# Binding the sheet and strand edge of a beta-lactamase superfamily protein

A site built from beta strands poses two chemical problems. Its nonpolar side chains need shelter from water, while the backbone along an open strand edge needs hydrogen-bond partners. A binder has to meet both demands in a single pose. The target here is a beta-lactamase superfamily domain-containing protein from Actinomycetes, and the sequence may represent just one domain of it.

Target sequence: MTPVEISLVGGPTAVLRYAGLTWLTDPTFDQPGVYGNLEKTAGPAFGPEHIGHVHVVLLSHDQHEDNLDRSGRAALAEAGHVLSTPSAADRIPGVTGLKP

The binder is a 93-residue miniprotein with three helices followed by two strands.

Starting design: SFESRSPEERLRELKKHMEGRSDDLVSLRDIIKALNNIIIRRVINGAVAEAALAAQRVAVEKLLDELKKIFERLFGRPVSPVFSGNKITLFPQ

Predicted starting complex, target first:
């Protein structure tokens, strides 16, 4: 079996090389600032330009800035598929809701 | 085998597998929660705080343990995590 590689970008955001696919979790790439009740004091380890094509975004939920910021929403639009909760799929066109 | 399939075909097979196993969705949420804890500490350590280095080590060890458990459930076999730099590699046994 091929190993899984996980590159830590920042916060809940990571790039996974898994099953021959590139996965991106809870995309955030914005500069330092306050996101909900959390403070981001440094930028991401690398920007989306270093990732290449993202086949799948794994989005835990769509309603907080600390797991989906402005640049992260742009990354959703560029990804091949976005998998999230049924409720996120109701709010964001093109999102596939995974059964609980 | 997934090596002979297109990325889209592999994604469809993985999506069917994950939709048939509700524990996999819960486990994916746990990955993201653990990553969120790690990034907060990493951002602090980007400011070069020595006290935060000890907290970072504990958070990394916890993340590796959580990822090990999650991927063992997803693959149904033992997994050995290795952390180096900003990268975690999970080796199925």
């Amino acid at each position: 079996m091929t190993p899984v590689e996980i590159s830590l970008v920042g916060g809940p955001t990571a790039v996974l090389r898994y099953a021959g696919l590139t996965w991106l979790t809870d995309p955030t790439f914005d500069q330092p600032g306050v996101y909900g009740n959390l403070e981001k004091t440094a930028g991401p380890a690398f920007g989306p330009e270093h990732i290449g094509h993202v086949h799948v975004v794994l989005l835990s939920h769509d309603q907080h800035e600390d797991n989906l910021d402005r640049s992260g929403r742009a990354a959703l639009a560029e990804a091949g598929h976005v998998l999230s909760t049924p409720s996120a799929a109701d709010r964001i066109p093109g999102v596939t809701g995974l059964k609980p | 085998s997934f090596e002979s399939r297109s990325p889209e075909e592999r994604l469809r097979e993985l999506k069917k597998h994950m939709e048939g196993r509700s524990d996999d969705l819960v486990s994916l949420r746990d990955i993201i929660k653990a990553l969120n804890n790690i990034i907060i500490r990493r951002v602090i350590n980007g400011a070069v705080a020595e006290a935060a280095l000890a907290a970072q080590r504990v958070a990394v060890e916890k993340l590796l343990d959580e990822l090990k458990k999650i991927f063992e459930r997803l693959f149904g076999r033992p997994v050995s995590p290795v952390f180096s730099g900003n990268k975690i590699t999970l080796f199925p046994q």

Nothing here has been assayed: every structure and every effect on binding is a model's prediction. Each variant is made from the working design, meaning the best so far, and is compared with it.

## Helices 1 and 2 against the target's sheet

Problem: How do R10K and I39A together affect the binder's recognition of the target?

Solution: Predicted recognition looks essentially the same. In helix 1, binder R10 lies against target G20 and hydrogen-bonds to its backbone, while I39 in helix 2 rests on target G11 and P12. Neither lysine nor the small alanine keeps a stable contact, which suggests that these loop contacts contribute little in this pose. The starting design remains the working design.

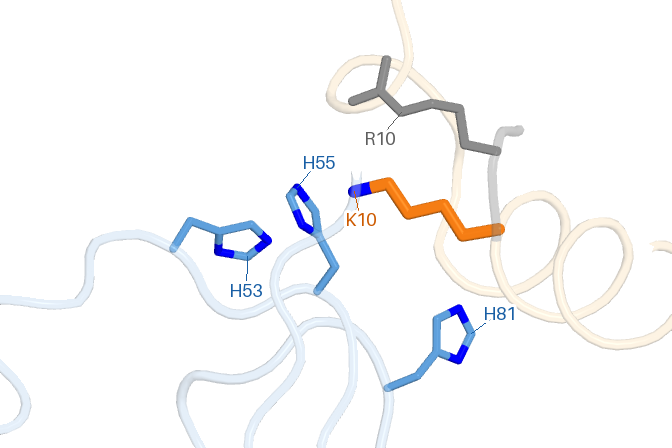
R10K near target H53, H55 and H81, with the old binder laid onto the new pose, the old side chain in gray, the new one in orange and target residues in blue. Each close-up shows one of several predicted models, with close polar atoms joined by dashes; the description keeps to bonds found in a majority of the models.

Problem: Is L28F deleterious to binding of the target?

Solution: No, it is predicted to be neutral. Binder L28 in helix 2 only grazes target L58, whereas the larger phenylalanine settles against target W23 and L58. Meanwhile, binder R10 loses its hydrogen bond to target G20, and binder I32 leaves target S60. The added nonpolar contact may be offset by these losses, and the substitution is not kept.

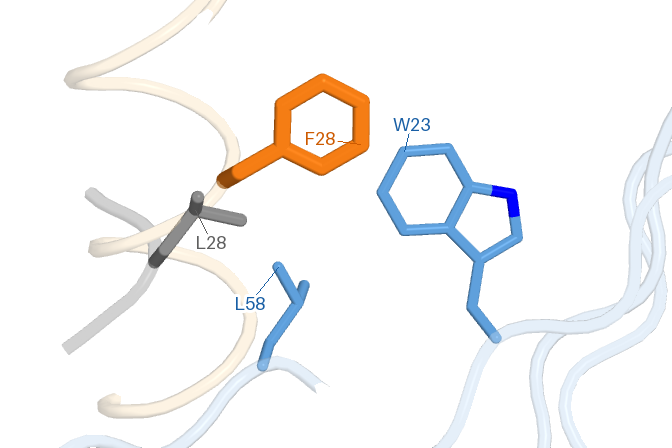
L28F beside target W23 and L58.

Problem: What does L25F do to the binder's affinity for the target?

Solution: Nothing meaningful; predicted affinity holds steady. Binder L25 in helix 2 brushes target L98, and phenylalanine finds no lasting partner. A bigger nonpolar group presumably offers little without a surface to cover. Leucine stays.

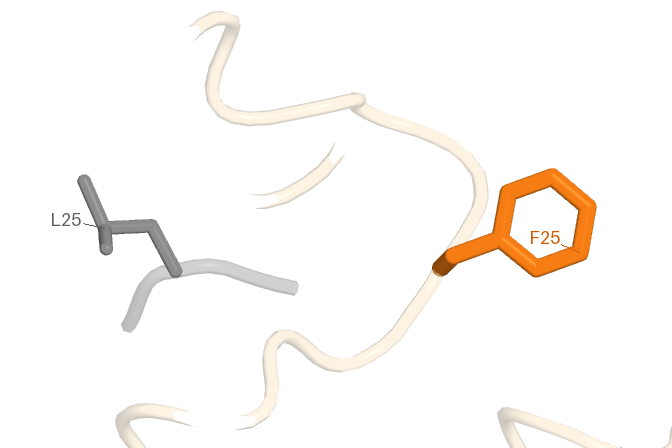
L25F, with the old binder laid onto the new pose and no target residue close enough to draw.

Problem: Do L28Q and L90M together leave binding intact?

Solution: No, they severely impair predicted binding. Binder L28 lightly touches target L58, and binder L90 in strand 2 meets target V4 through both backbone hydrogen bonding and side-chain contact. The variant cannot be placed reliably, so its contacts are unknown. A polar amide near the nonpolar sheet or a more flexible side chain on the strand could be responsible, but their effects cannot be separated. Both are dropped.

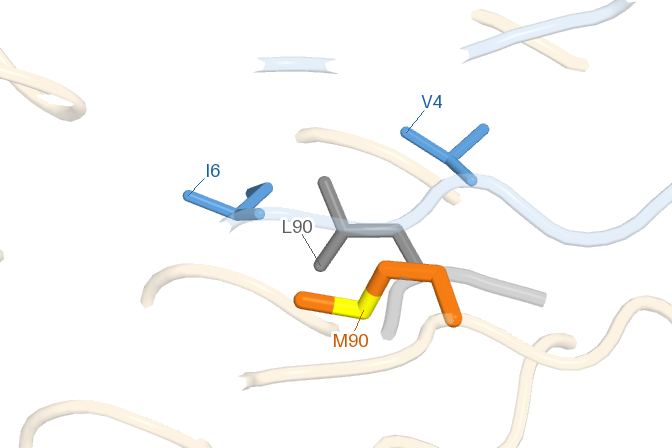
L90M beside target V4 and I6.

Problem: Is the I32D variant a stronger or weaker binder than the working design?

Solution: Much weaker, by prediction. Binder I32 in helix 2 sits against target S60, and with aspartate no dependable bound arrangement emerges. Removing water from a carboxylate is costly, and nearby target D26 may repel it. Isoleucine is retained.

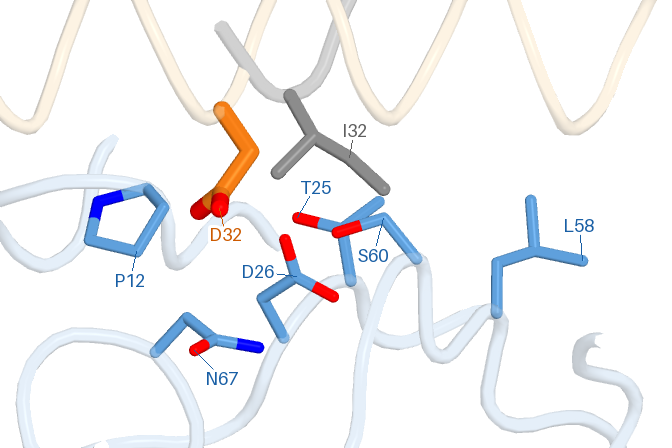
I32D among target P12, T25, D26, L58, S60 and N67.

Problem: What effect does M18Q have on how well the binder recognises the target?

Solution: Recognition looks unchanged in the model. Neither methionine nor glutamine at this helix 1 position holds a contact with the target, which may be why the added polarity is tolerated here. The working design keeps M18.

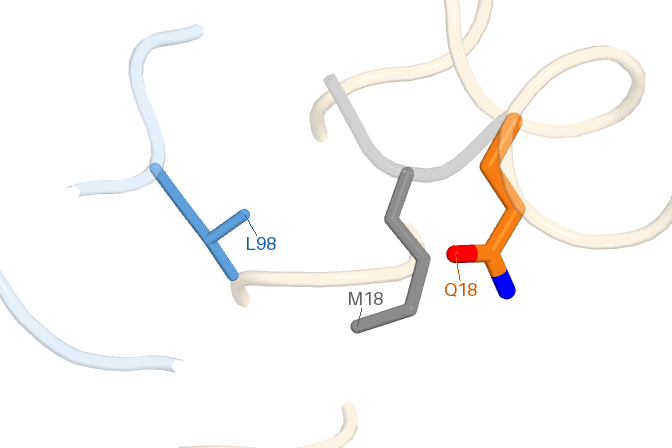
M18Q near target L98.

Problem: Is L14H deleterious to binding?

Solution: Yes, it is predicted to be highly deleterious. Binder L14 in helix 1 lies against target W23, and the histidine variant has no trustworthy pose. Leucine suits the broad nonpolar face of tryptophan, whereas histidine's polar ring probably brings hydrogen-bonding needs that go unmet. L14 stays.

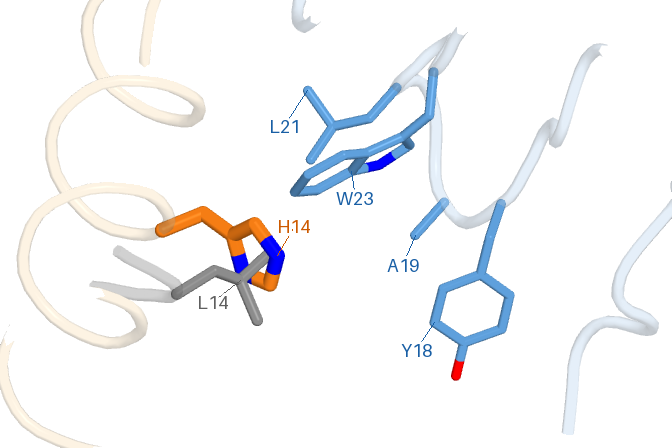
L14H with target Y18, A19, L21 and W23.

## The strand edge and helix 1

Problem: What does K87R do to affinity for the target?

Solution: Nothing of note; computed affinity holds steady. Binder K87 in strand 2 rests on target E5, while arginine only skims target E5, I6 and S7. Binder L11 also loses touch with target L21. Keeping a positive charge near the glutamate may explain the tolerance, and the substitution is not adopted.

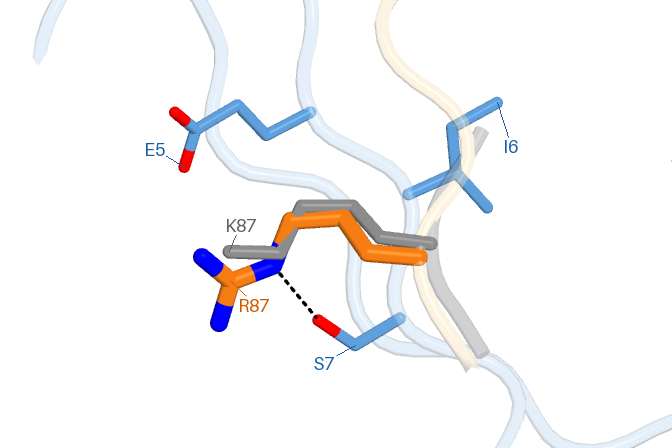
K87R alongside target E5, I6 and S7.

Problem: Do L11F and L28I leave binding intact?

Solution: Yes, predicted binding is essentially untouched. Binder L11 in helix 1 contacts target L21, V56 and H81, and phenylalanine exchanges L21 for L83. Binder I28 meets target L58 more fully than leucine does. Binder E8 gains a hydrogen bond to target H81, but binder R10 loses its bond to target G20, and binder R77 leaves target M1. The trade appears even, and neither substitution is carried forward.

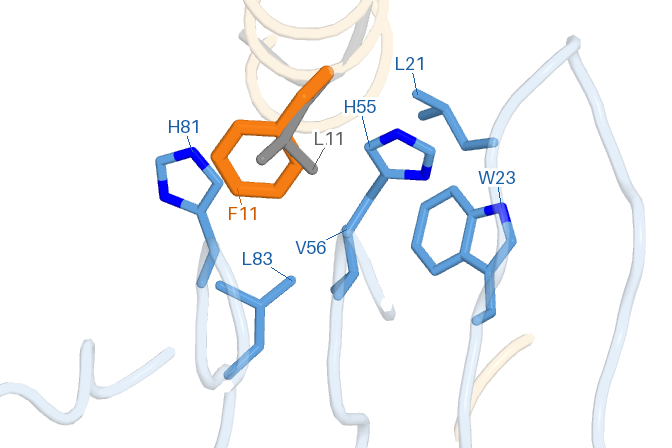
L11F among target L21, W23, H55, V56, H81 and L83.

Problem: Is the R10Q variant a stronger or weaker binder than the working design?

Solution: Stronger, according to the prediction. Arginine's contact and hydrogen bond with target G20 give way to glutamine lying against target L21, and the pose shifts. Binder F2 reaches target Y18, and binder E3 touches target M1 and hydrogen-bonds to its backbone. Binder L11, I32 and L35 part from target L21, S60 and A14, respectively. The shorter, neutral side chain may let the whole binder seat more favorably. R10Q enters the working design.

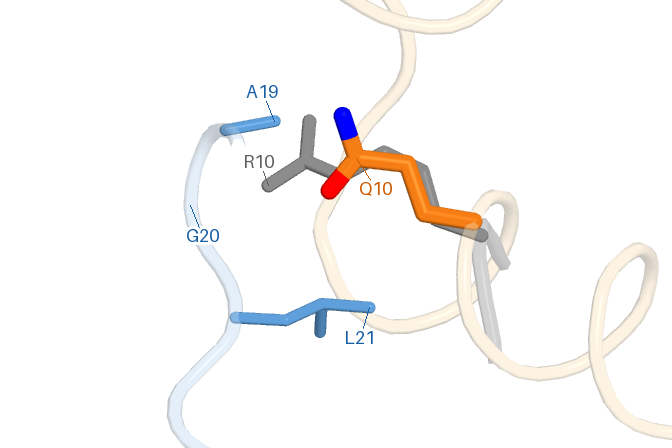
R10Q beside target A19, G20 and L21.

Problem: How does Q10K affect recognition of the target?

Solution: Predicted recognition suffers greatly. Lysine keeps glutamine's contact with target L21, and also touches target A19 and hydrogen-bonds to its backbone. The pose moves again: binder I32, L67 and F71 gain target L58, I6 and V4, respectively, while binder F2 and K15 lose target Y18 and L83, and binder E3 loses its hydrogen bond to target M1.

Glutamine outperforms both arginine and lysine, so a long, positive side chain may favor a poorer seating. The contacts alone do not explain the size of this drop. Q10 stays.

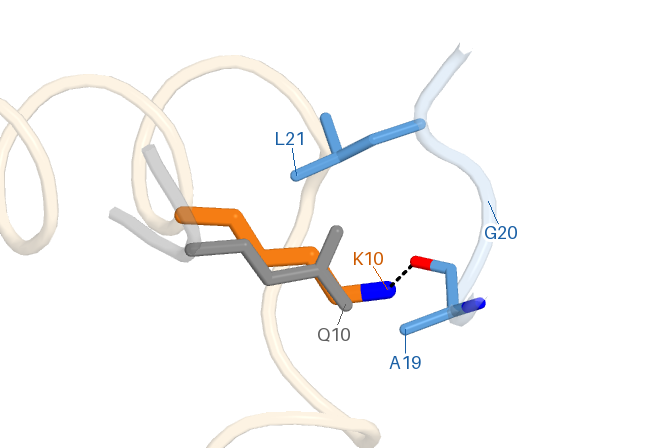
Q10K beside target A19, G20 and L21.

Problem: Is L90I deleterious to binding of the target?

Solution: Yes, strongly so in the model. Binder L90 now contacts target V4 and I6. Isoleucine preserves the backbone pairing and contact with V4 but loses I6. As the binder shifts, its F2 moves from target Y18 to L21, its L28 meets target Y18 and W23, and its E3 lets go of target M1. Branching closer to the backbone may fit poorly in this particular arrangement, and leucine is kept.

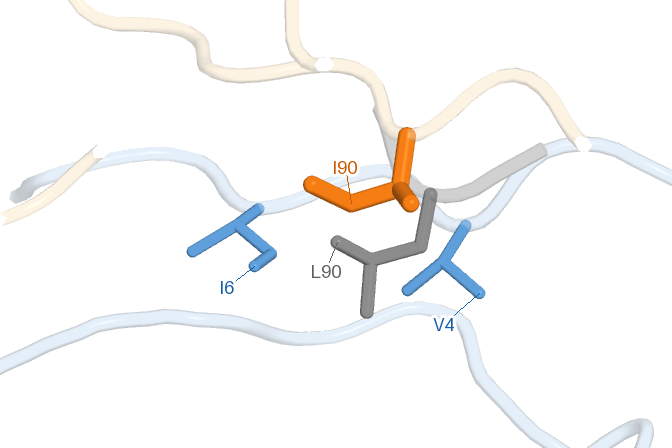
L90I with target V4 and I6.

## Helix 2 and the paired strands

Problem: What do L25K and R29K together do to affinity?

Solution: They lower predicted affinity sharply. In the working design's helix 2, L25 covers target L58, S60 and S84, and R29 lies against target P12, D26 and S60. The variant yields no reliable complex. L25K puts charge on a partly nonpolar patch, while R29K preserves charge but removes arginine's flat guanidinium group. Either or both could matter, and neither is kept.

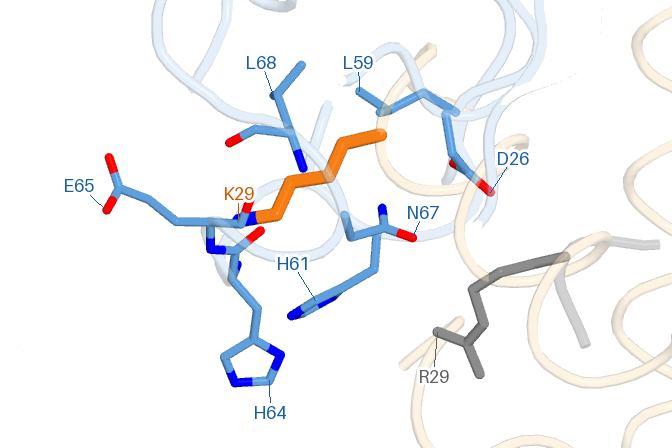
R29K, with the variant laid onto the earlier design's pose, near target D26, L59, H61, H64, E65, N67 and L68.

Problem: Does N86Q leave binding intact?

Solution: No, it impairs predicted binding. Binder N86, in the loop before strand 2, hydrogen-bonds to the backbone of target L8 through both its backbone and its side chain. Glutamine keeps only the backbone pairing, probably because its extra methylene carries the amide out of position. Binder E3 also loses hydrogen bonds to target M1 and T2, and binder I32 leaves target L8. Asparagine stays.

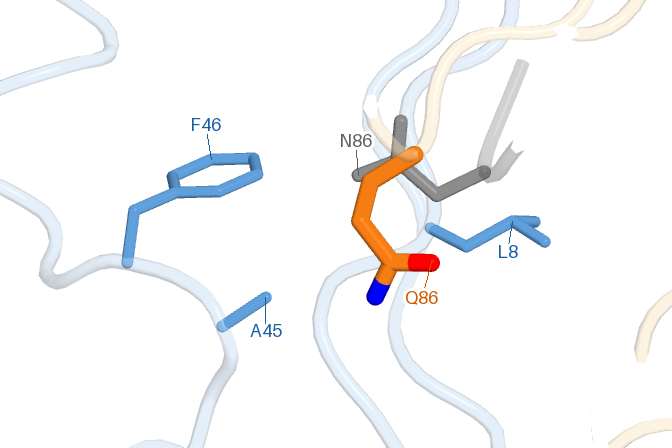
N86Q near target L8, A45 and F46.

Problem: Is the variant with V43R and P92I a stronger or weaker binder than the working design?

Solution: It is predicted to be stronger. Binder position 43 in helix 2 has no persistent target contact before or after. In strand 2, binder P92 touches target M1, T2 and P3, whereas isoleucine touches target M1 and Y18. Binder E19 and I88 gain target K99 and I6, and binder N36 hydrogen-bonds to the backbone of target G10. Binder E3 and F71 lose target M1 and I6.

Isoleucine suits a strand and offers nonpolar surface to tyrosine, but neither substitution is tested alone, so the credit cannot be assigned. Both join the working design.

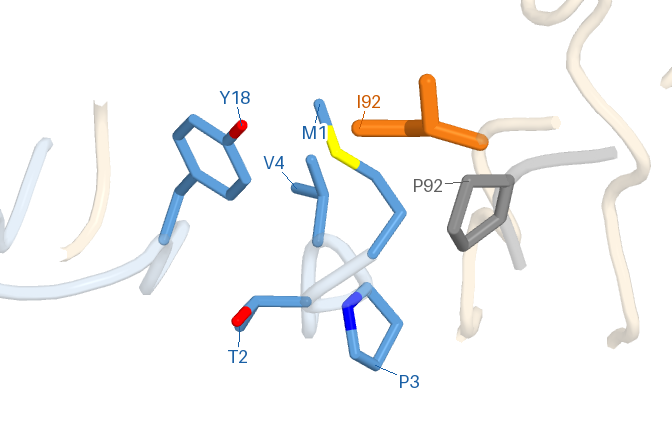
P92I with target M1, T2, P3, V4 and Y18.

Problem: What is the combined effect of L67I and L90I on recognition of the target?

Solution: Modelled recognition looks essentially the same. Binder position 67 in helix 3 loses its faint contact with target I6. Binder I90 keeps leucine's backbone pairing and its contacts with target V4 and I6. Binder L35 gains target L8 as binder I88 loses it, and binder F71 regains target I6.

Keeping target I6 covered may explain why L90I is tolerated this time, although that could reflect either L67I or the changed working design. Neither substitution is adopted.

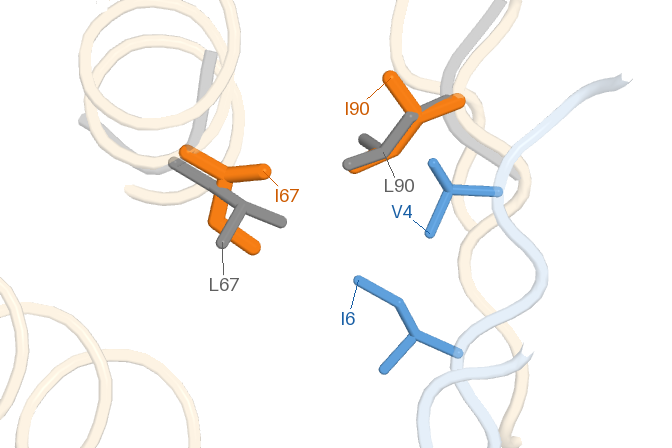
L90I and L67I near target V4 and I6.

## The surface around target L58

Problem: Is M18L deleterious to binding?

Solution: No, the prediction is neutral. Binder M18 now spans target W23, L58, L83 and L98, and the shorter leucine reaches only L98. Binder Q10 loses a hydrogen bond to the backbone of target G20, and binder L11 and L25 lose target W23 and S84. The contacts do not explain why these losses cost so little. Methionine remains.

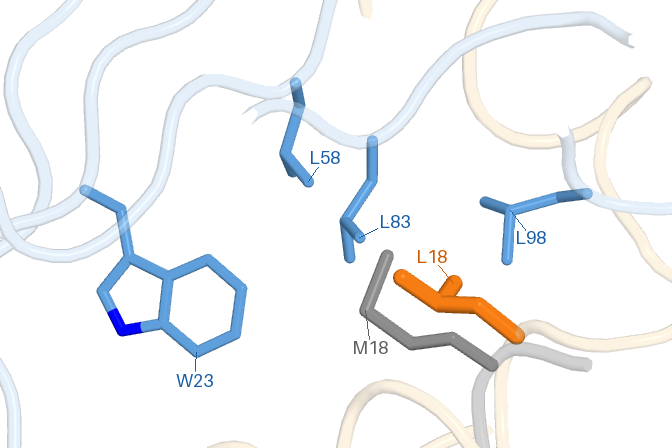
M18L among target W23, L58, L83 and L98.

Problem: What does R29F do to the binder's affinity for the target?

Solution: It raises predicted affinity. Binder R29 in helix 2 contacts target P12, D26 and N67, with a hydrogen bond to N67. Phenylalanine instead lies against target T25, D26, L58 and S60. A rigid ring sheltering this partly nonpolar surface may be worth more than arginine's polar interactions.

Farther away, binder F2 moves from target Y18 to L21, and binder E3 meets target L21 and trades a hydrogen bond with target T2 for one with H55. Binder Q10 loses its bond to target G20. R29F is carried forward.

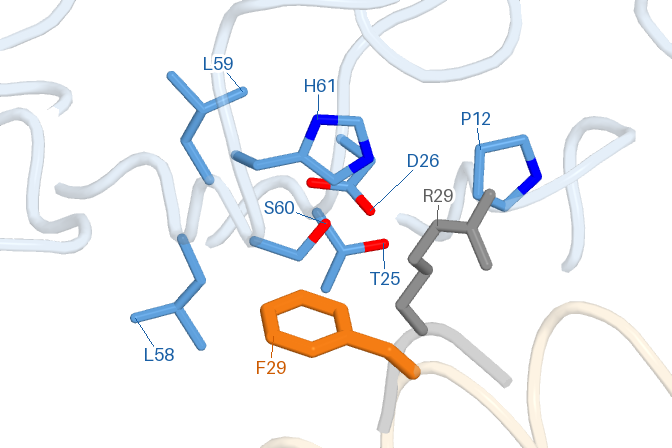
R29F among target P12, T25, D26, L58, L59, S60 and H61.

## The whole interface

The best design overall carries R10Q, R29F, V43R and P92I. It is predicted to bind far better than the starting design, and its interface is modelled with confidence.

Final design: SFESRSPEEQLRELKKHMEGRSDDLVSLFDIIKALNNIIIRRRINGAVAEAALAAQRVAVEKLLDELKKIFERLFGRPVSPVFSGNKITLFIQ

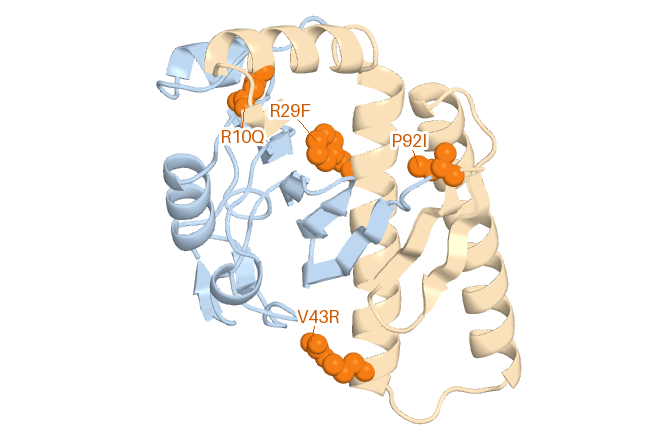
The whole final complex, with the target in pale blue, the binder in pale orange and the side chains that differ from the start as orange spheres.

Along the strand edge, the predictions favor backbone pairing of binder N86, I88 and L90 with target L8, I6 and V4, respectively. Binder position 86 prefers the short amide of asparagine, and leucine is the safer choice at 90. Isoleucine at 92, against target M1, is favored in combination with V43R.

Across the sheet, the predictions favor nonpolar cover: binder L14 on target W23, an aromatic ring at binder position 29 beside target L58, and binder I32 against target P12, A14 and T25. Binder position 10 does best with neutral glutamine, which ends up hydrogen-bonded to target H81. Extra bulk at binder positions 11, 25 and 28 brings no predicted gain in the starting pose.

The models argue against histidine at binder position 14, aspartate at 32, a positive side chain at 10 and a longer amide at 86. They also disfavor L28Q paired with L90M, and L25K paired with R29K.